# Mutating a nanobody against a Streptomyces plasmid stabilization protein

The nanobody covered a face of the target, a plasmid stabilization protein from Streptomyces, where helices met a strand and its adjoining loop. Hydrophobic side chains shared this surface with arginines and acidic residues.

Target sequence: MGRHTPRRARIVFYDVAQEQIEKMTEAERLRLDPVLAAVSRNPEIGVPSKHGAVREHRADGVRILYVPTALGTLVLVAYIETD

Starting nanobody: EVQLLESGGGLVQPGGSLRLSCAASGFDFEFYGMSWVRQAPGKGPEWVSGISFFGFFTYYADSVQGRFTISRDNSKNTLYLQMNSLRAEDTAVYYCARHSEDSDYSMKDLGAIDSRGQGTLVTVSS

Modelled complex:
């Protein structure tokens, strides 16, 4: 049996997103962590944007813009916003 | 099938250091957040430290902040806890713990844990 169907994607941060996470408070990081886990588990969870491949996912006052690539095995995080 | 095996515990004097390791198998380690949880004799479990699945976010209980450092090596399926400036109140059995795939739980929430090992005993005594 076992877990053999869920796609899982590695997370890579672009320079802007990398700088954003370095400035986050612990409370913001705690809210972002499950958002990234959800996108890693299901890269198609976000709403498609007018910018082609970019998707937006929002939960718990965190919004990320990301690009699923490599047939959903890699997610490039382009921008993060916290309330 | 999930297996978590802690090692590195022992007897140490106050002010000393220990490094705990946890060998993980039976699951895709690189996609799970991990924690260390400790249980002192006669007390309930206490969350100590956590690390995100991608390894950049680390979290600590106030009681260990600045003294303990959590890390992971996904290529070796291994979780670590470096413990410095140990105190008598750090005496406990330390457990390696895997977080659930359900992202609704906070990293610091014991309810987020779905698996743990048998533990390794750390005794801090003069």
């Amino acid at each position: 049996m076992g877990r053999h169907t869920p796609r899982r994607a590695r997370i890579v941060f672009y320079d802007v997103a990398q700088e954003q996470i370095e400035k986050m408070t612990e409370a913001e990081r705690l809210r972002l962590d499950p958002v990234l886990a959800a996108v890693s588990r299901n890269p198609e969870i976000g709403v498609p944007s007018k910018h082609g491949a970019v998707r937006e996912h929002r939960a718990d006052g965190v919004r990320i813009l990301y690009v699923p690539t490599a047939l959903g095995t890699l997610v490039l995080v382009a921008y993060i916003e916290t309330d | 099938e999930v297996q978590l095996l802690e090692s590195g515990g022992g007897l140490v004097q106050p002010g000393g250091s220990l490094r705990l390791s946890c060998a993980a198998s039976g699951f895709d380690f690189e996609f799970y957040g991990m924690s260390w949880v400790r249980q002192a004799p006669g007390k309930g479990p206490e969350w100590v430290s956590g690390i995100s699945f991608f390894g950049f976010f680390t979290y600590y209980a106030d009681s260990v902040q600045g003294r303990f450092t959590i890390s992971r090596d996904n290529s070796k399926n291994t979780l670590y806890l470096q413990m410095n400036s140990l105190r008598a109140e750090d005496t406990a059995v330390y457990y390696c713990a895997r977080h659930s795939e359900d992202s609704d739980y906070s990293m610091k929430d014991l309810g987020a844990i779905d698996s743990r090992g048998q533990g390794t005993l750390v005794t801090v005594s003069s």

Residues are numbered sequentially along each chain, not by an antibody scheme. Every structure and outcome here came from computational prediction, and none was measured at the bench.

At the start, the binder's CDR2 laid F53, F54 and F57 across a patch that included target I11, F13, I21, L32 and L36, with binder Y59 alongside. Binder E30, E101 and K108 formed salt bridges with target R10, R8 and E26, respectively. Each design was made from, and compared with, the best so far, called the parent.

## 1. F56L

F56L, in CDR2, left predicted binding about the same and was not kept. The phenylalanine had no stable partner, whereas leucine touched target F13. Binder K108 meanwhile lost its packing against target L30, which may have offset the new contact.

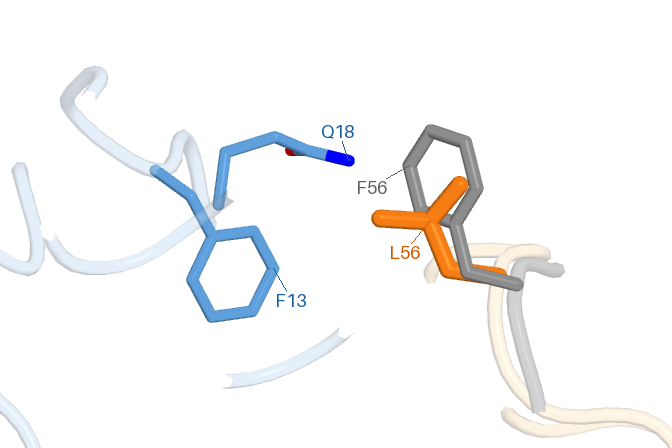
F56L near target F13 and Q18, with the old side chain gray, the new one orange and target residues blue. Only one of the repeated predictions is pictured each time, with dashes for its possible hydrogen bonds; the description keeps to bonds found in a majority of the models.

## 2. G55D

G55D, in CDR2, gave a predicted gain, and this design became the parent. Neither residue held a steady contact with the target. However, binder F54 shifted from target F13 and L36 to R10, and binder Y32 gained packing and a hydrogen bond with target R8. Replacing flexible glycine may have favored a different loop shape.

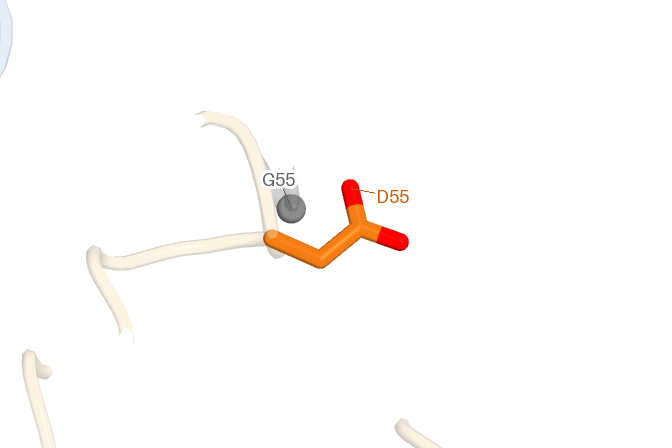
G55D, with no target residue near enough to be drawn.

## 3. Y59M

With Y59M in CDR2, the design was a far poorer predicted binder and was dropped. Tyrosine had lain against target E26, R29 and L30, hydrogen-bonding to D33 and the R29 backbone. Methionine kept only the packing with E26 and L30. Contacts also shifted elsewhere, but losing the ring and its hydroxyl was the likely cost.

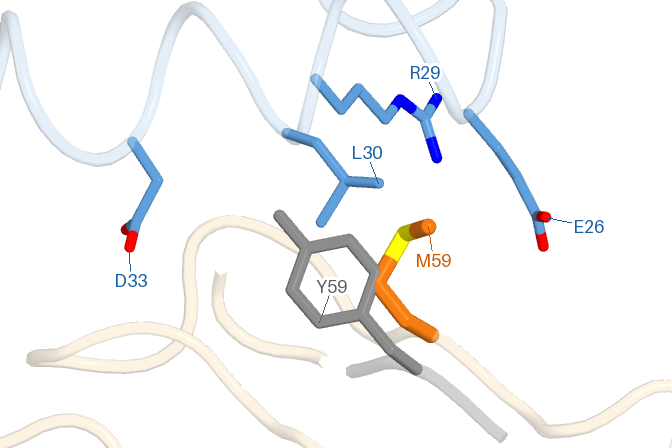
Y59M beside target E26, R29, L30 and D33.

## 4. F31L and S106L

Pairing F31L in CDR1 with S106L in CDR3 produced a large predicted loss, so the parent stood. Binder F31 had rested on target R8, while binder S106 only grazed target L30. The new design could not be placed reliably on the target, and neither mutation could be singled out.

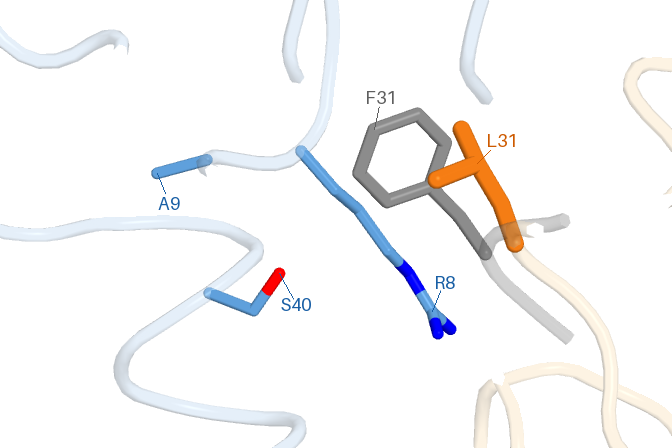
F31L near target R8, A9 and S40.

## 5. F56I and M107P

F56I in CDR2 and M107P in CDR3 together made little predicted difference and were not kept. Isoleucine retained phenylalanine's contact with target F13 but not I11. Proline packed against target L30, D33 and P34, where methionine had only brushed L30 and D33. Possibly offsetting this, binder E30 lost its salt bridge to target R10, and binder Y59 left target E26.

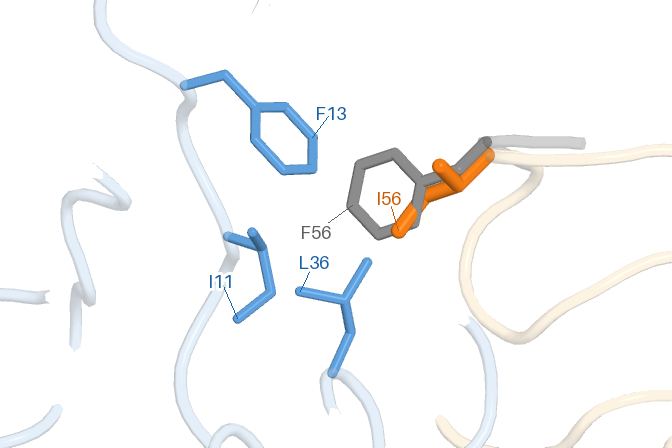
F56I near target I11, F13 and L36.

## 6. Y59H

Y59H, in CDR2, brought a large predicted loss and was discarded. Histidine still lay against target E26, R29 and L30 and hydrogen-bonded to D33, but it exchanged the bond to the R29 backbone for one to E26. Methionine had also lost that backbone bond, suggesting that tyrosine's reach and geometry mattered.

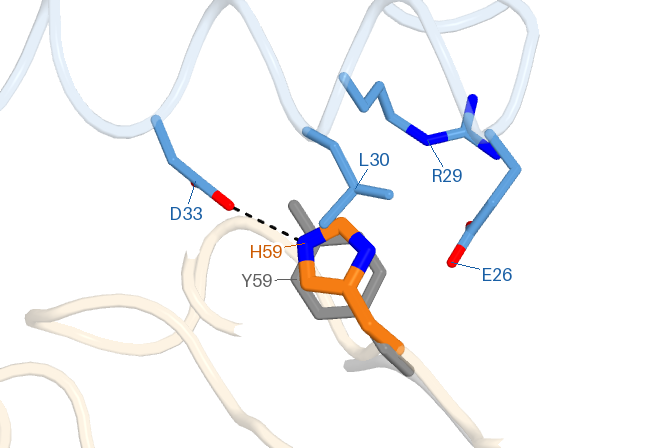
Y59H beside target E26, R29, L30 and D33.

## 7. Y32F and F54L

Y32F in CDR1 and F54L in CDR2 made a better predicted binder, which became the parent. Without its hydroxyl, binder residue 32 lost its hydrogen bond to target R8 and scarcely touched it. Leucine at 54 kept the contact with target R10 and added I11, perhaps fitting the strand better than a flat ring. Binder F31 also reached target A9.

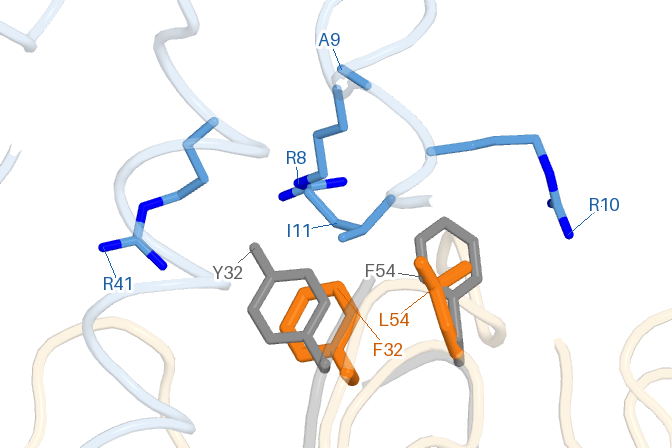
F54L and Y32F with target R8, A9, R10, I11 and R41.

## 8. F32Y and F57E

Combining F32Y in CDR1 with F57E in CDR2 led to a large predicted loss, and neither was kept. No dependable binding pose emerged. In the parent, F32 only grazed target R8, but F57 lay among target I21, R29, L32, D33 and L36. Glutamate there would probably bury a negative charge among hydrophobic groups and close to an aspartate.

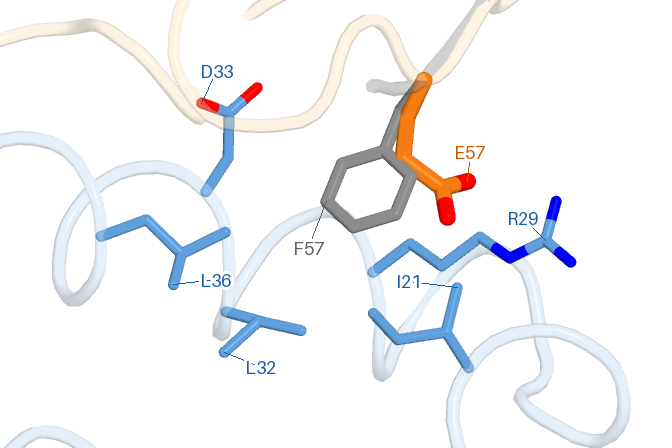
F57E laid onto the parent's pose, with target I21, R29, L32, D33 and L36.

## 9. F57W

After F57W in CDR2, predicted binding was essentially unchanged, and the parent stayed. Tryptophan covered the same target residues as phenylalanine and added a hydrogen bond to target D33, while binder Y59 lost its bond to the target R29 backbone. The site appeared to accept a larger aromatic ring without net benefit.

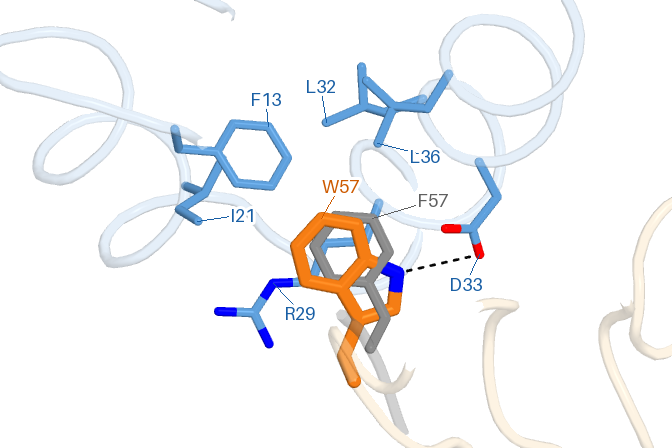
F57W among target F13, I21, R29, L32, D33 and L36.

## 10. E30R and F56V

The design carrying E30R in CDR1 and F56V in CDR2 was a much poorer predicted binder and was set aside. Arginine replaced the salt bridge to target R10 with a close approach of like charges. Valine kept target F13 but lost I11 and L36. Repulsion was a plausible cause, although the mutations were not tested separately.

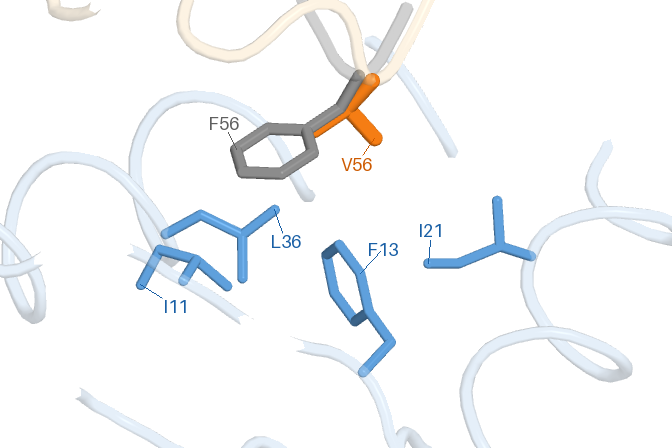
F56V near target I11, F13, I21 and L36.

## 11. S52K and F57V

S52K and F57V, both in CDR2, gave a large predicted loss and were dropped. The binder's placement was too uncertain to read contacts. Valine probably could not fill phenylalanine's space between target I21, L32 and L36, and lysine may have crowded a spot where serine had just brushed target D33. Either could have been responsible.

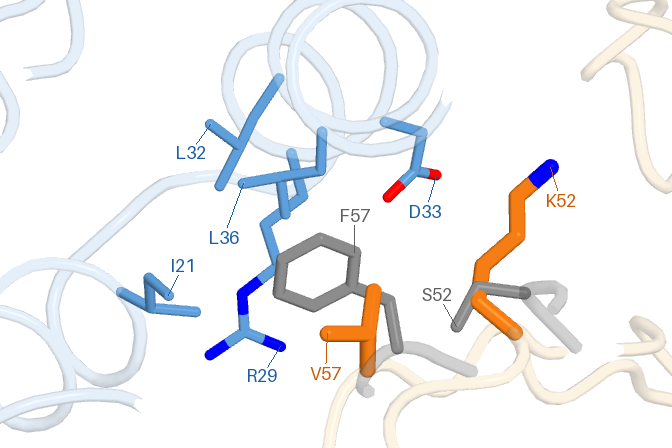
F57V and S52K with target I21, R29, L32, D33 and L36.

## 12. F32Y

F32Y alone, in CDR1, was neutral for predicted binding, so the parent kept F32. Both rings made only glancing contact with target R8. This indifference pointed to F54L as the source of the gain in design 7, and to F57E as the source of the loss in design 8.

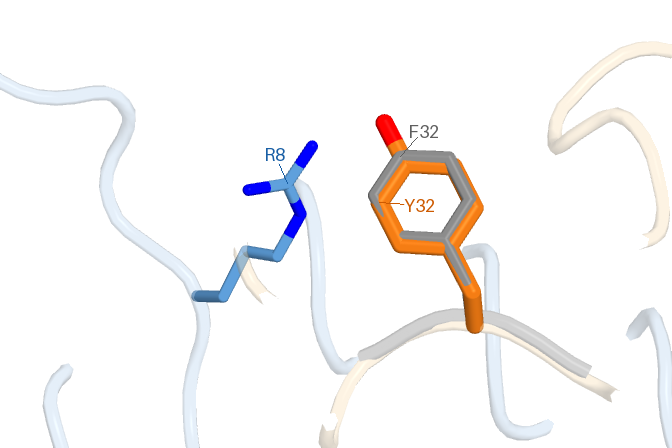
F32Y beside target R8.

## 13. L54F and D55G

L54F and D55G, which restored the starting CDR2, caused a large predicted loss and were not kept. Binder residue 54 moved from target R10 and I11 back to F13 and L36, while residue 55 still lacked a steady partner. Binder F56 traded target I11 for I21, and binder F57 lost target D33. These shifts suggested that positions 54 and 55 influenced how the whole loop sat.

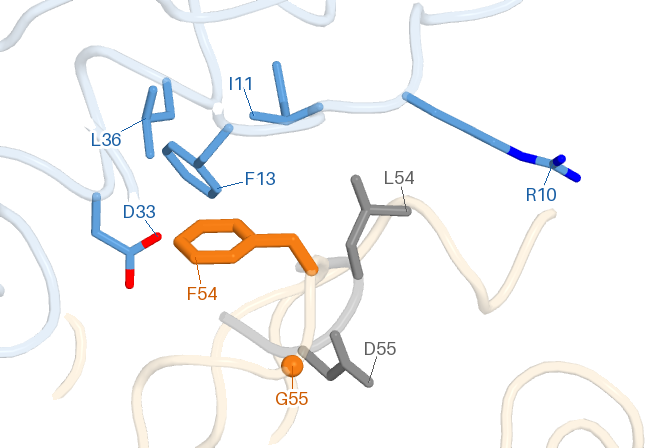
L54F and D55G with target R10, I11, F13, D33 and L36.

## 14. F32Y and E101I

F32Y in CDR1 with E101I in CDR3 yielded a poorer predicted binder, leaving the parent in place. Binder residue 32 again only skimmed target R8. Isoleucine packed against target R8 and R41 and made a backbone hydrogen bond to R41, but it could not form glutamate's salt bridge with R8. Since F32Y alone had been neutral, the missing charge pair was the likely cause.

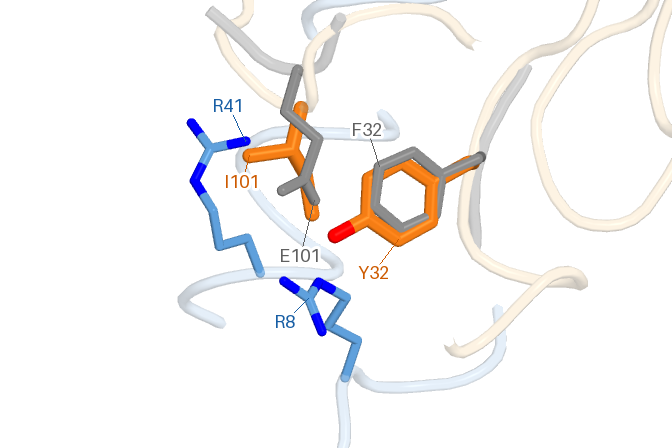
E101I and F32Y near target R8 and R41.

## 15. Y59D

Y59D, in CDR2, resulted in a large predicted loss and was rejected. The design had no reliable pose. Aspartate was presumably too short to reproduce tyrosine's packing and hydrogen bonds, and it would have brought negative charge near target E26 and D33.

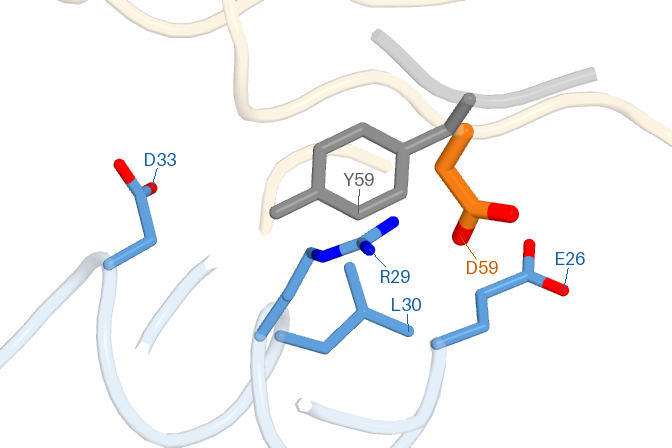
Y59D beside target E26, R29, L30 and D33.

## 16. F57M

F57M, in CDR2, made a poorer predicted binder and was not carried forward. Methionine held on to target R29 and D33 but lost the hydrophobic I21, L32 and L36. Binder Y59 also lost its hydrogen bond to target D33. A slender, flexible chain seemed unable to fill this site as a ring did.

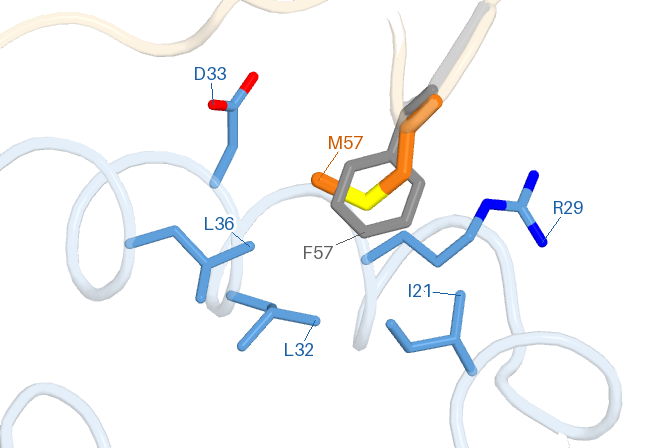
F57M among target I21, R29, L32, D33 and L36.

## 17. F56L

F56L, in CDR2, gave a predicted gain on this parent and was kept. Phenylalanine had touched target I11, F13 and L36, whereas leucine touched only F13, so the contacts did not explain the gain. The same mutation had been neutral in design 1, suggesting that its effect depended on the intervening changes, perhaps those at neighboring positions 54 and 55.

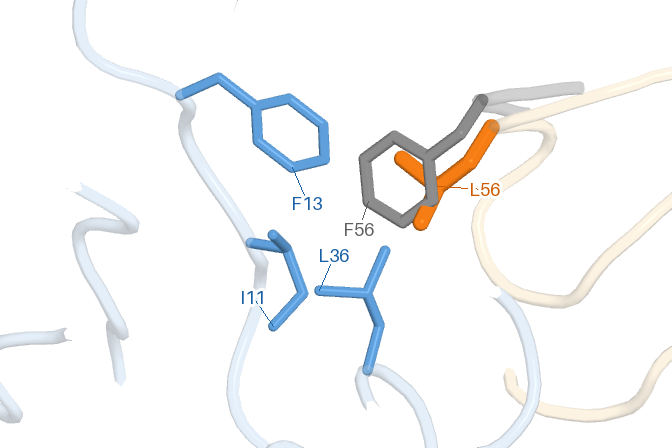
F56L near target I11, F13 and L36.

## The final design

Design 17 was the best overall, carrying Y32F, F54L, G55D and F56L. It was a far better predicted binder than the starting nanobody, and its interface was modelled with confidence.

Final sequence: EVQLLESGGGLVQPGGSLRLSCAASGFDFEFFGMSWVRQAPGKGPEWVSGISFLDLFTYYADSVQGRFTISRDNSKNTLYLQMNSLRAEDTAVYYCARHSEDSDYSMKDLGAIDSRGQGTLVTVSS

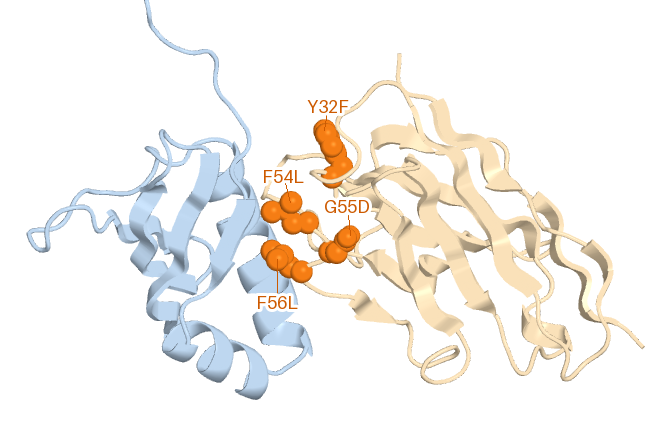
The final complex, with the target pale blue, the binder pale orange and side chains that differ from the start as orange spheres.

## What this target wants from a binder

The predictions favored aromatic anchors in CDR2 against the target's helices. Binder position 57 suited phenylalanine or tryptophan, broad enough to span target I21, L32 and L36. Position 59 suited tyrosine, which combined packing with hydrogen bonds to target D33 and the R29 backbone. Binder F53 also lay against target I11, L36, A37 and S40, but was never varied.

Toward the strand, the predictions favored leucine at binder position 54, against target R10 and I11, and aspartate over glycine at 55, despite its lack of steady contact. With those present, leucine was preferred at 56, against target F13. Binder position 32 accepted phenylalanine or tyrosine.

Around this core, the best predicted binder kept complementary charges: its D28 and E101 paired with target R8, its E30 with target R10, and its K108 with target E26. Of these, only E101 had its contribution isolated.

The predictions argued against replacing binder Y59, putting a non-aromatic side chain at 57, or removing the acidic residues that faced the target's arginines.